# Mutating an antibody Fv against a CZB domain-containing protein

The target is a CZB domain-containing protein from Nautiliaceae, possibly a single domain of it: MAIESKDDVDEVSAMIEGFRDKSLENKKYVDLASLRLLMDLAKLSHLIYKLNTHDSIIEEKEIPLTKDNECEFGRWLLMQDTVNKIGCYPEYKQIKDTLHKKIHALTNRALECIPEHSCINQKDKIIEIFKEIEHVSESLEKTMDILFEKYSEKPCNT

The starting Fv, its heavy (H:) and light (L:) chains each numbered sequentially: VH: EVQLQESGPGLVKPSETLSLTCTVSGFSVSIYSVSWVRQPPGKGLEWLGVMFGSGSTYYNSVFKSRLTISKDNSKNQVSLKLSSVTAADTAVYYCARAHSYMYAFAYWGQGTLVTVSS VL: DIVLTQSPDSLAVSLGERATINCRASESVEEFELIYLHWFQQKPGQPPKLLIYRASKRASGIPDRFSGSGSRTDFTLTISSLQAEDVAVYYCHQDEDYPYTFGGGTKVEIK

Every structure and outcome here is a computed prediction, with no experiment behind it.

## Round 1: L:Arg54Leu

In the starting design, our first reference, L:Arg54 of CDR-L2 forms a salt bridge with Glu112 on a target helix. Replacing it with leucine sharply reduces predicted binding. The variant has no reliable pose, probably because a hydrocarbon side chain cannot answer the carboxylate. The reference stays.

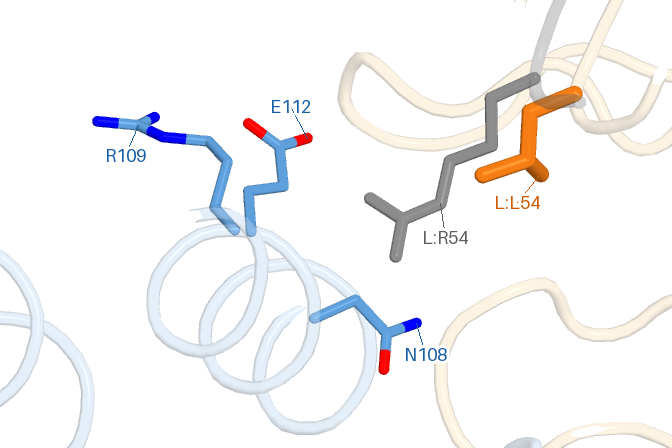
L:Arg54Leu near target Asn108, Arg109 and Glu112, with the old side chain gray, the new one orange and target residues blue. Only one of the repeated predictions is pictured each time, with dashes for its possible hydrogen bonds; only those that persist from model to model count as bonds in the text.

## Round 2: L:Phe32Asp/L:Tyr100Ile

L:Phe32 in CDR-L1 lies against target Thr98, Lys101, Lys102 and Ala105, while L:Tyr100 in CDR-L3 hydrogen-bonds to target Glu70. Predicted binding is greatly reduced, and the complex is left uncertain. Losing either the broad aromatic surface or the hydroxyl could be responsible. Neither mutation is kept.

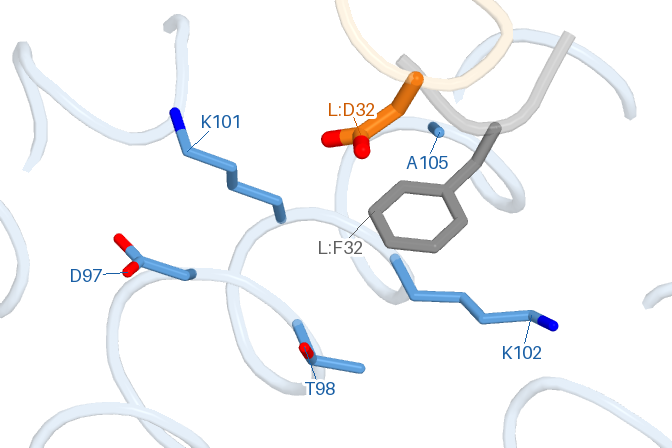
L:Phe32Asp beside target Thr98, Lys101, Lys102 and Ala105.

## Round 3: H:Ser100Arg

H:Ser100 in CDR-H3 hydrogen-bonds to the backbone of Ile63 in a target loop. With arginine here, predicted binding is reduced and the reference holds. No trustworthy pose emerges, but a site so close to the backbone may suit a short side chain.

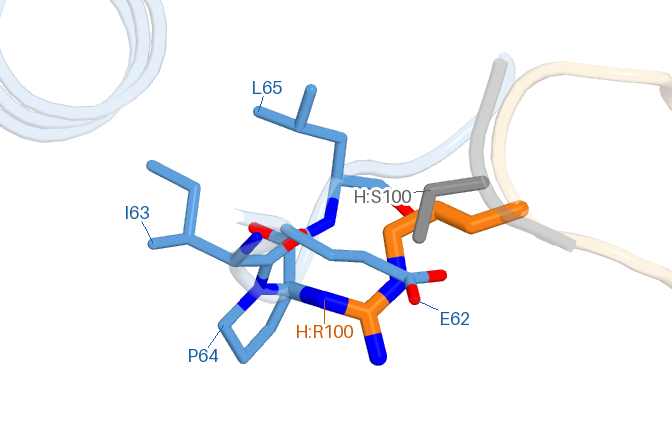
H:Ser100Arg beside target Glu62, Ile63, Pro64 and Leu65.

## Round 4: L:Tyr100Arg

This mutation changes the partner of target Glu70, L:Tyr100, on its own. Predicted binding is much reduced, and the variant is dropped. Arginine could in principle pair with glutamate, yet the model finds no convincing arrangement. The rigid ring may matter for positioning the hydrogen bond.

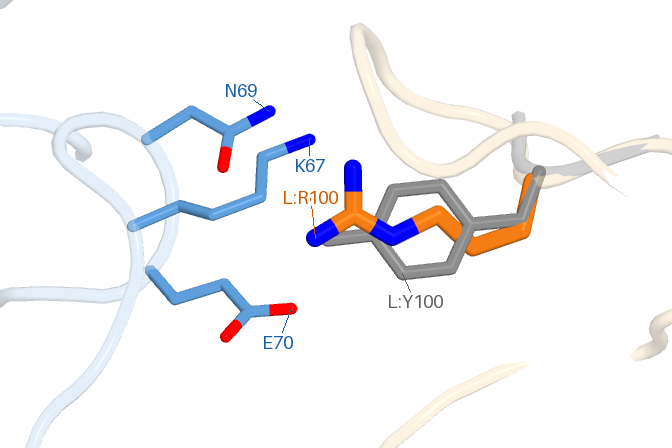
L:Tyr100Arg, overlaid on the earlier pose, with target Lys67, Asn69 and Glu70.

## Round 5: H:Ile31Arg

H:Ile31 in CDR-H1 rests against Pro64 in the target loop. Arginine brings a steep reduction in predicted binding and is discarded. Its placement is unresolved, though a long, charged group is plausibly a poor match for proline's nonpolar ring.

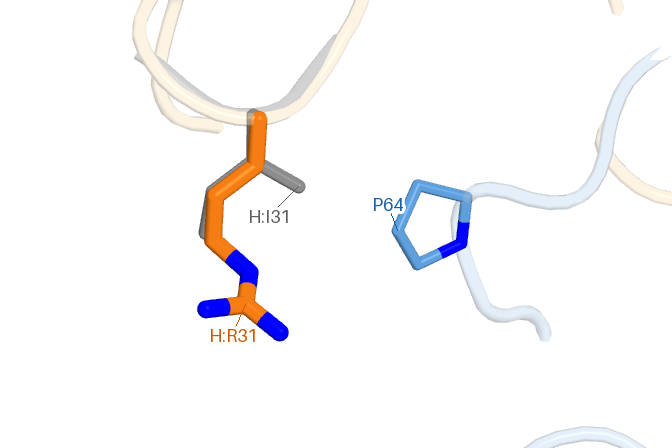
H:Ile31Arg, overlaid on the earlier pose, with target Pro64.

## Round 6: L:Arg54Tyr

L:Arg54, paired with target Glu112, now becomes tyrosine. Predicted binding is heavily reduced, with no dependable pose, so arginine stays. Since neither leucine nor a hydrogen-bonding aromatic can stand in, the positive charge is probably what counts.

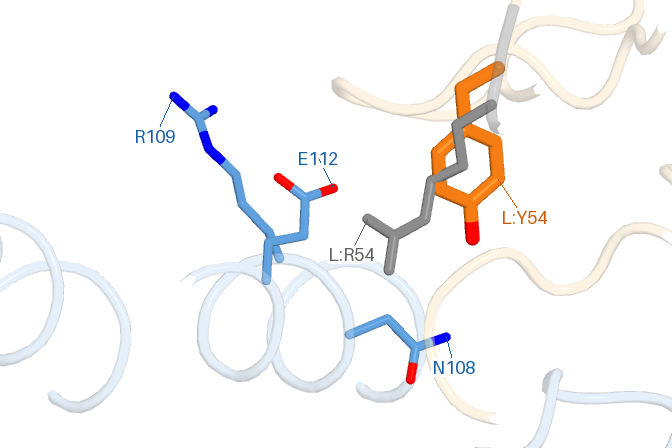
L:Arg54Tyr near target Asn108, Arg109 and Glu112.

## Round 7: L:Tyr36Ser/L:Tyr100Arg

L:Tyr36 in CDR-L1 leans on target Lys67, and L:Tyr100 bonds to target Glu70. The pair leaves predicted binding far reduced and is set aside. The Fv cannot be placed with confidence, but L:Tyr100Arg did as much alone, so little is learned about the serine.

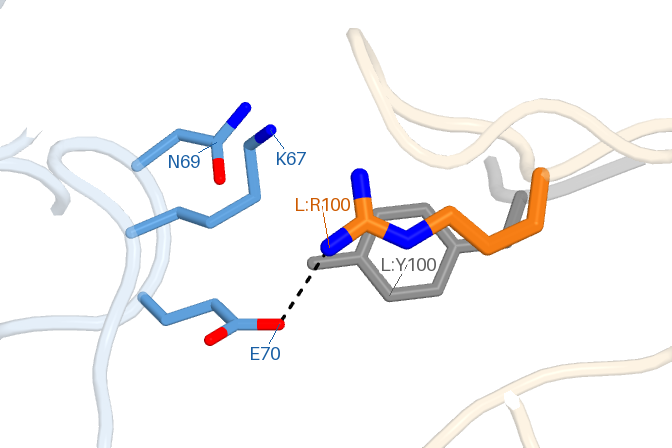
L:Tyr100Arg with target Lys67, Asn69 and Glu70.

## Round 8: L:Glu33Gln/L:Tyr98Ser

L:Glu33 in CDR-L1 makes a salt bridge with target Arg109, and L:Tyr98 in CDR-L3 covers target Asn69. A large reduction in predicted binding follows, and the reference remains. No settled pose is available to separate the cost of the lost charge from that of the lost ring.

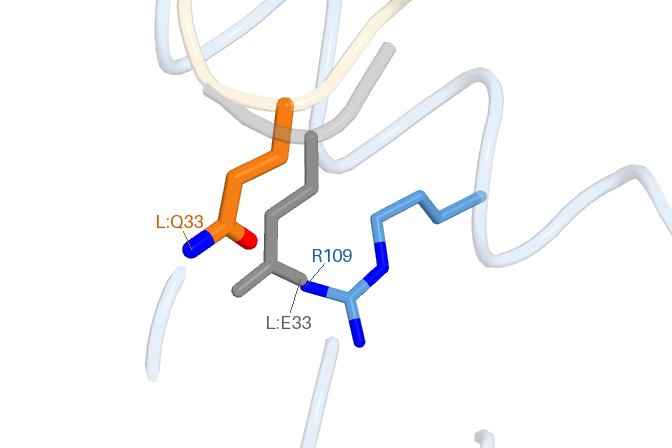
L:Glu33Gln, overlaid on the earlier pose, with target Arg109.

## Round 9: H:Tyr101Gln

H:Tyr101 in CDR-H3 hydrogen-bonds to the backbone of target Glu62 and touches Glu62, Leu111, Ile114 and Pro115. With glutamine, predicted binding is improved, and this variant becomes the reference.

H:Gln101 still touches Glu62 and Leu111 but bonds to the backbone of Ile63. Elsewhere, H:Tyr32 and the H:Ser100 backbone engage target Glu62, and L:Tyr100 gains a hydrogen bond to target Lys67. The slimmer, flexible amide may let the Fv settle closer to the target loop.

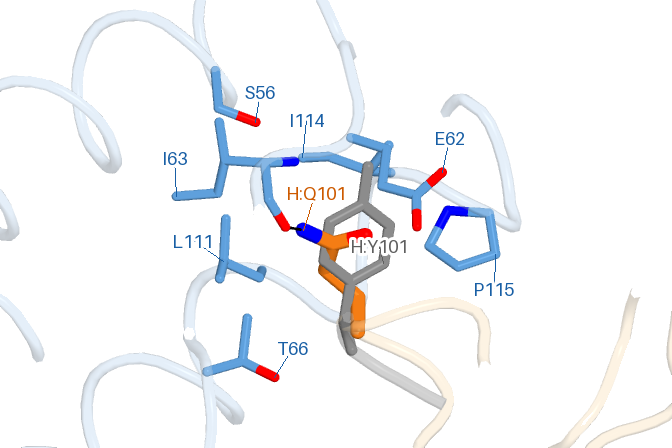
H:Tyr101Gln among target Glu62, Ile63, Leu111, Ile114 and Pro115.

## Round 10: H:Ser56Asp

In the current reference, H:Ser56 of CDR-H2 sits against target Arg75. Predicted binding is strongly reduced by aspartate, and the reference stands. The charges look complementary, but no credible pose results, and the contacts offer no explanation.

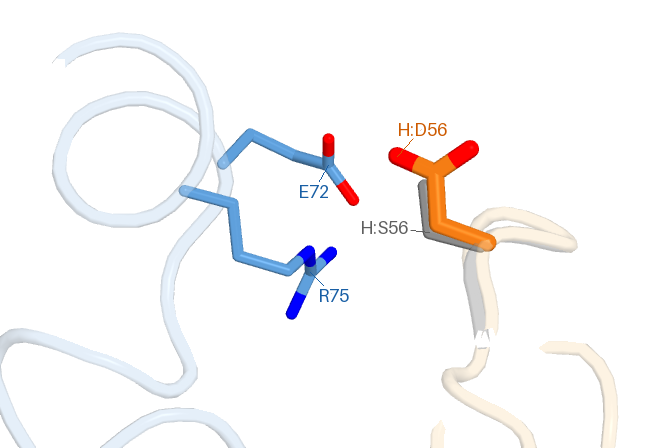
H:Ser56Asp, overlaid on the earlier pose, with target Glu72 and Arg75.

## Round 11: H:Ser100Gly/L:Tyr98Lys

H:Ser100 hydrogen-bonds to target Glu62 and Ile63 and touches Thr66, while L:Tyr98 lies over target Asn69. Predicted binding is severely reduced, and both mutations are dropped. The pose is doubtful. Glycine removes a hydroxyl and may loosen CDR-H3, while lysine replaces a flat ring with a mobile charge; either could hurt.

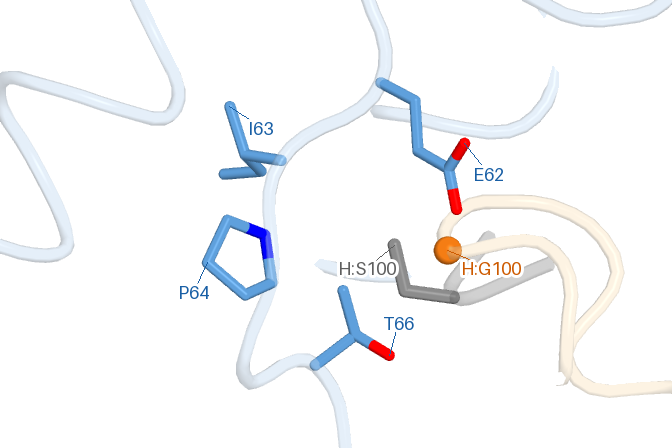
H:Ser100Gly, overlaid on the earlier pose, with target Glu62, Ile63, Pro64 and Thr66.

## Round 12: H:Ser56Asp/L:Tyr36Ser

H:Ser56 contacts target Arg75, and L:Tyr36 contacts target Lys67. Together these mutations improve predicted binding, and both join H:Gln101 in the new reference.

H:Asp56 forms a salt bridge with Arg75. L:Ser36 makes no lasting target contact, but L:Asp95 now nestles against Lys67, and L:Tyr98 bonds to the backbone of target Asn69. Only L:Tyr36Ser separates this variant from that of round 10, so the serine matters when H:Asp56 is present, perhaps by making room around Lys67. Its effect alone is untested.

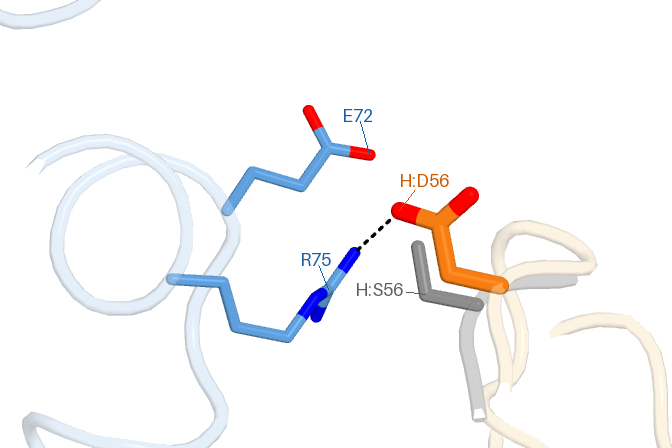
H:Ser56Asp with target Glu72 and Arg75.

## Round 13: L:Asp95Asn/L:Tyr98Phe

L:Asp95 in CDR-L3 holds target Lys67 through a salt bridge and a backbone hydrogen bond; L:Tyr98 touches target Asn69 and bonds to its backbone. Predicted binding is essentially unchanged, so the reference is retained.

L:Asn95 only grazes Lys67, but L:Glu96 takes up a salt bridge with it, and L:Phe98 lies against target Asn69 and Glu70. The neighboring acid and the preserved ring may offset the losses.

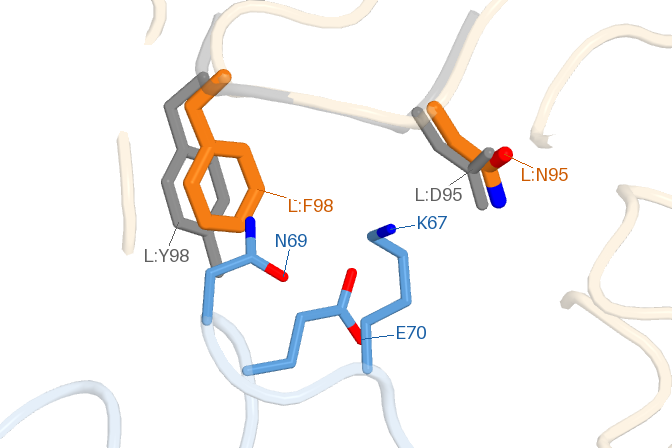
L:Asp95Asn and L:Tyr98Phe with target Lys67, Asn69 and Glu70.

## Round 14: H:Tyr58Asp/L:Asp95Asn

H:Tyr58 in CDR-H2 has no consistent target contact, whereas L:Asp95 pairs with target Lys67. This combination reduces predicted binding and is not kept.

H:Asp58 gains a salt bridge to target Arg75, and L:Ser36 a hydrogen bond to Lys67. However, L:Asn95 keeps only its backbone bond, and L:Tyr98 loses its bond to target Asn69. Another acid may add little where H:Asp56 already serves Arg75, though neither mutation is isolated.

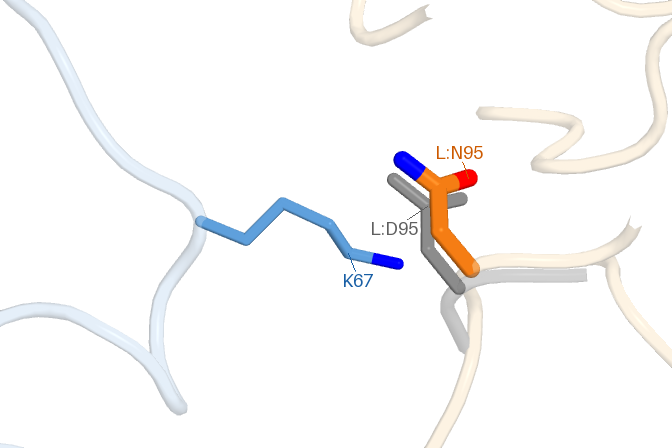
L:Asp95Asn with target Lys67.

## Round 15: H:Ile31Leu

H:Ile31, in contact with target Pro64, is exchanged for its isomer. Predicted binding comes out about unchanged, and isoleucine stays. Leucine just brushes Pro64, while H:Ser100 picks up a contact with target Leu65. Taken with round 5, this suggests that a modest nonpolar group suffices without a precise fit.

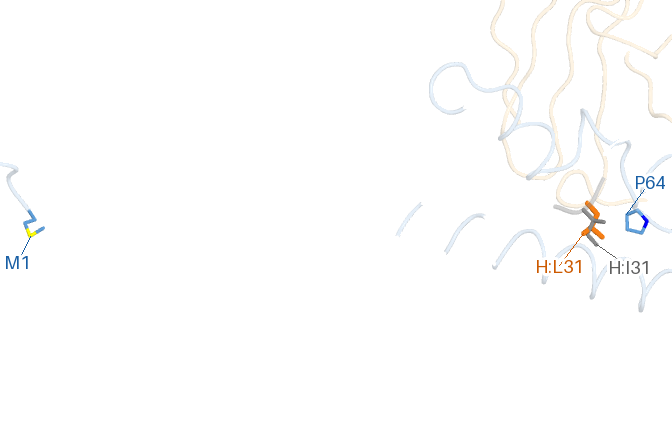
H:Ile31Leu with target Met1 and Pro64.

## Round 16: H:His99Arg/L:Tyr53Val

H:His99 in CDR-H3 lies against target Glu62, and the framework residue L:Tyr53 skims target Pro115 and Glu116. Predicted binding is markedly reduced, leaving the reference in place. The model gives no firm pose. Arginine might crowd the loop, or valine might withdraw support from neighboring antibody residues.

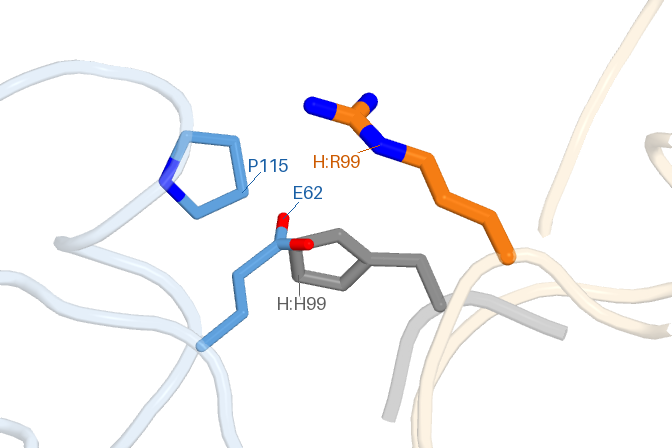
H:His99Arg with target Glu62 and Pro115.

## Round 17: H:His99Ile/H:Gln101Glu

H:His99 touches target Glu62. In this reference, H:Gln101 hydrogen-bonds to target Ile63 and Asn108 and fits against Leu111, Ile114 and Pro115. Predicted binding is reduced by a wide margin, and the variant, which lacks a reliable pose, is discarded. Glutamate loses the amide donor and brings negative charge near Glu62, but the histidine's removal may also contribute.

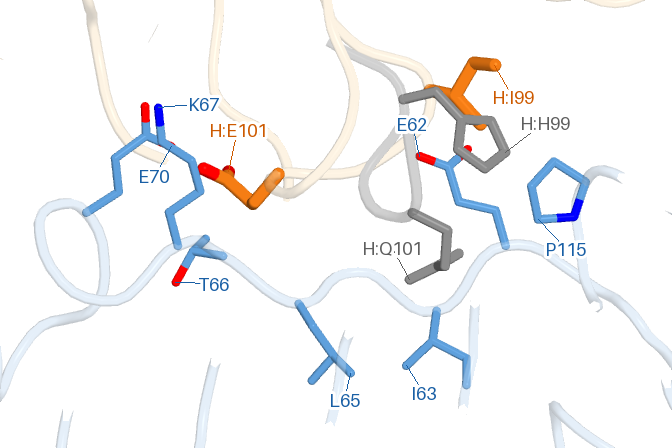
H:His99Ile and H:Gln101Glu, overlaid on the earlier pose, with target Glu62, Ile63, Lys67 and Pro115.

## The final design

The best design is that of round 12, carrying H:Ser56Asp/H:Tyr101Gln/L:Tyr36Ser. Its predicted binding is greatly improved over the start, although the modelled interface is only moderately confident.

Final sequence: VH: EVQLQESGPGLVKPSETLSLTCTVSGFSVSIYSVSWVRQPPGKGLEWLGVMFGSGDTYYNSVFKSRLTISKDNSKNQVSLKLSSVTAADTAVYYCARAHSQMYAFAYWGQGTLVTVSS VL: DIVLTQSPDSLAVSLGERATINCRASESVEEFELISLHWFQQKPGQPPKLLIYRASKRASGIPDRFSGSGSRTDFTLTISSLQAEDVAVYYCHQDEDYPYTFGGGTKVEIK

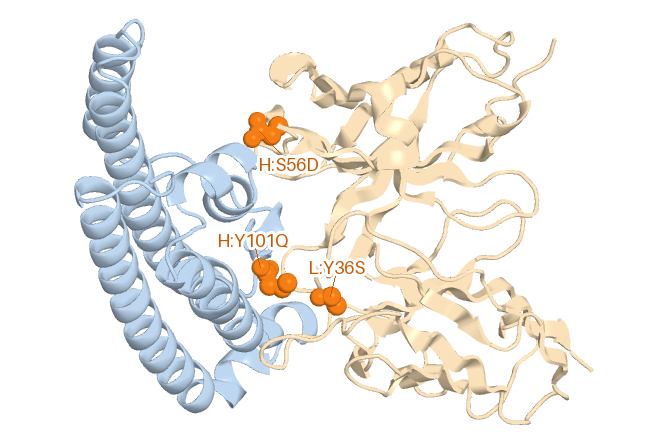
The final complex, with the target pale blue, the binder pale orange and side chains that differ from the start as orange spheres.

## What this target wants from a binder

Along the target loop from Glu62 to Lys67, the predictions favor compact, neutral hydrogen-bonding side chains: serine at H:100 and glutamine at H:101. A modest aliphatic residue at H:31 suits Pro64.

On the helices, they favor L:Arg54 opposite Glu112 and L:Tyr100 opposite Glu70. H:Asp56 is favored opposite Arg75, but only with the small L:Ser36 alongside. L:Phe32 against the Lys101 helix, L:Glu33 opposite Arg109, H:His99 beside Glu62 and an aromatic ring at L:98 over Asn69 look worth keeping, though they were changed only in pairs.

The predictions disfavor neutral replacements for L:Arg54 and arginine at H:31, H:100 or L:100. They also caution against adding a charge simply because an opposite one lies nearby, since its value can depend on the rest of the interface.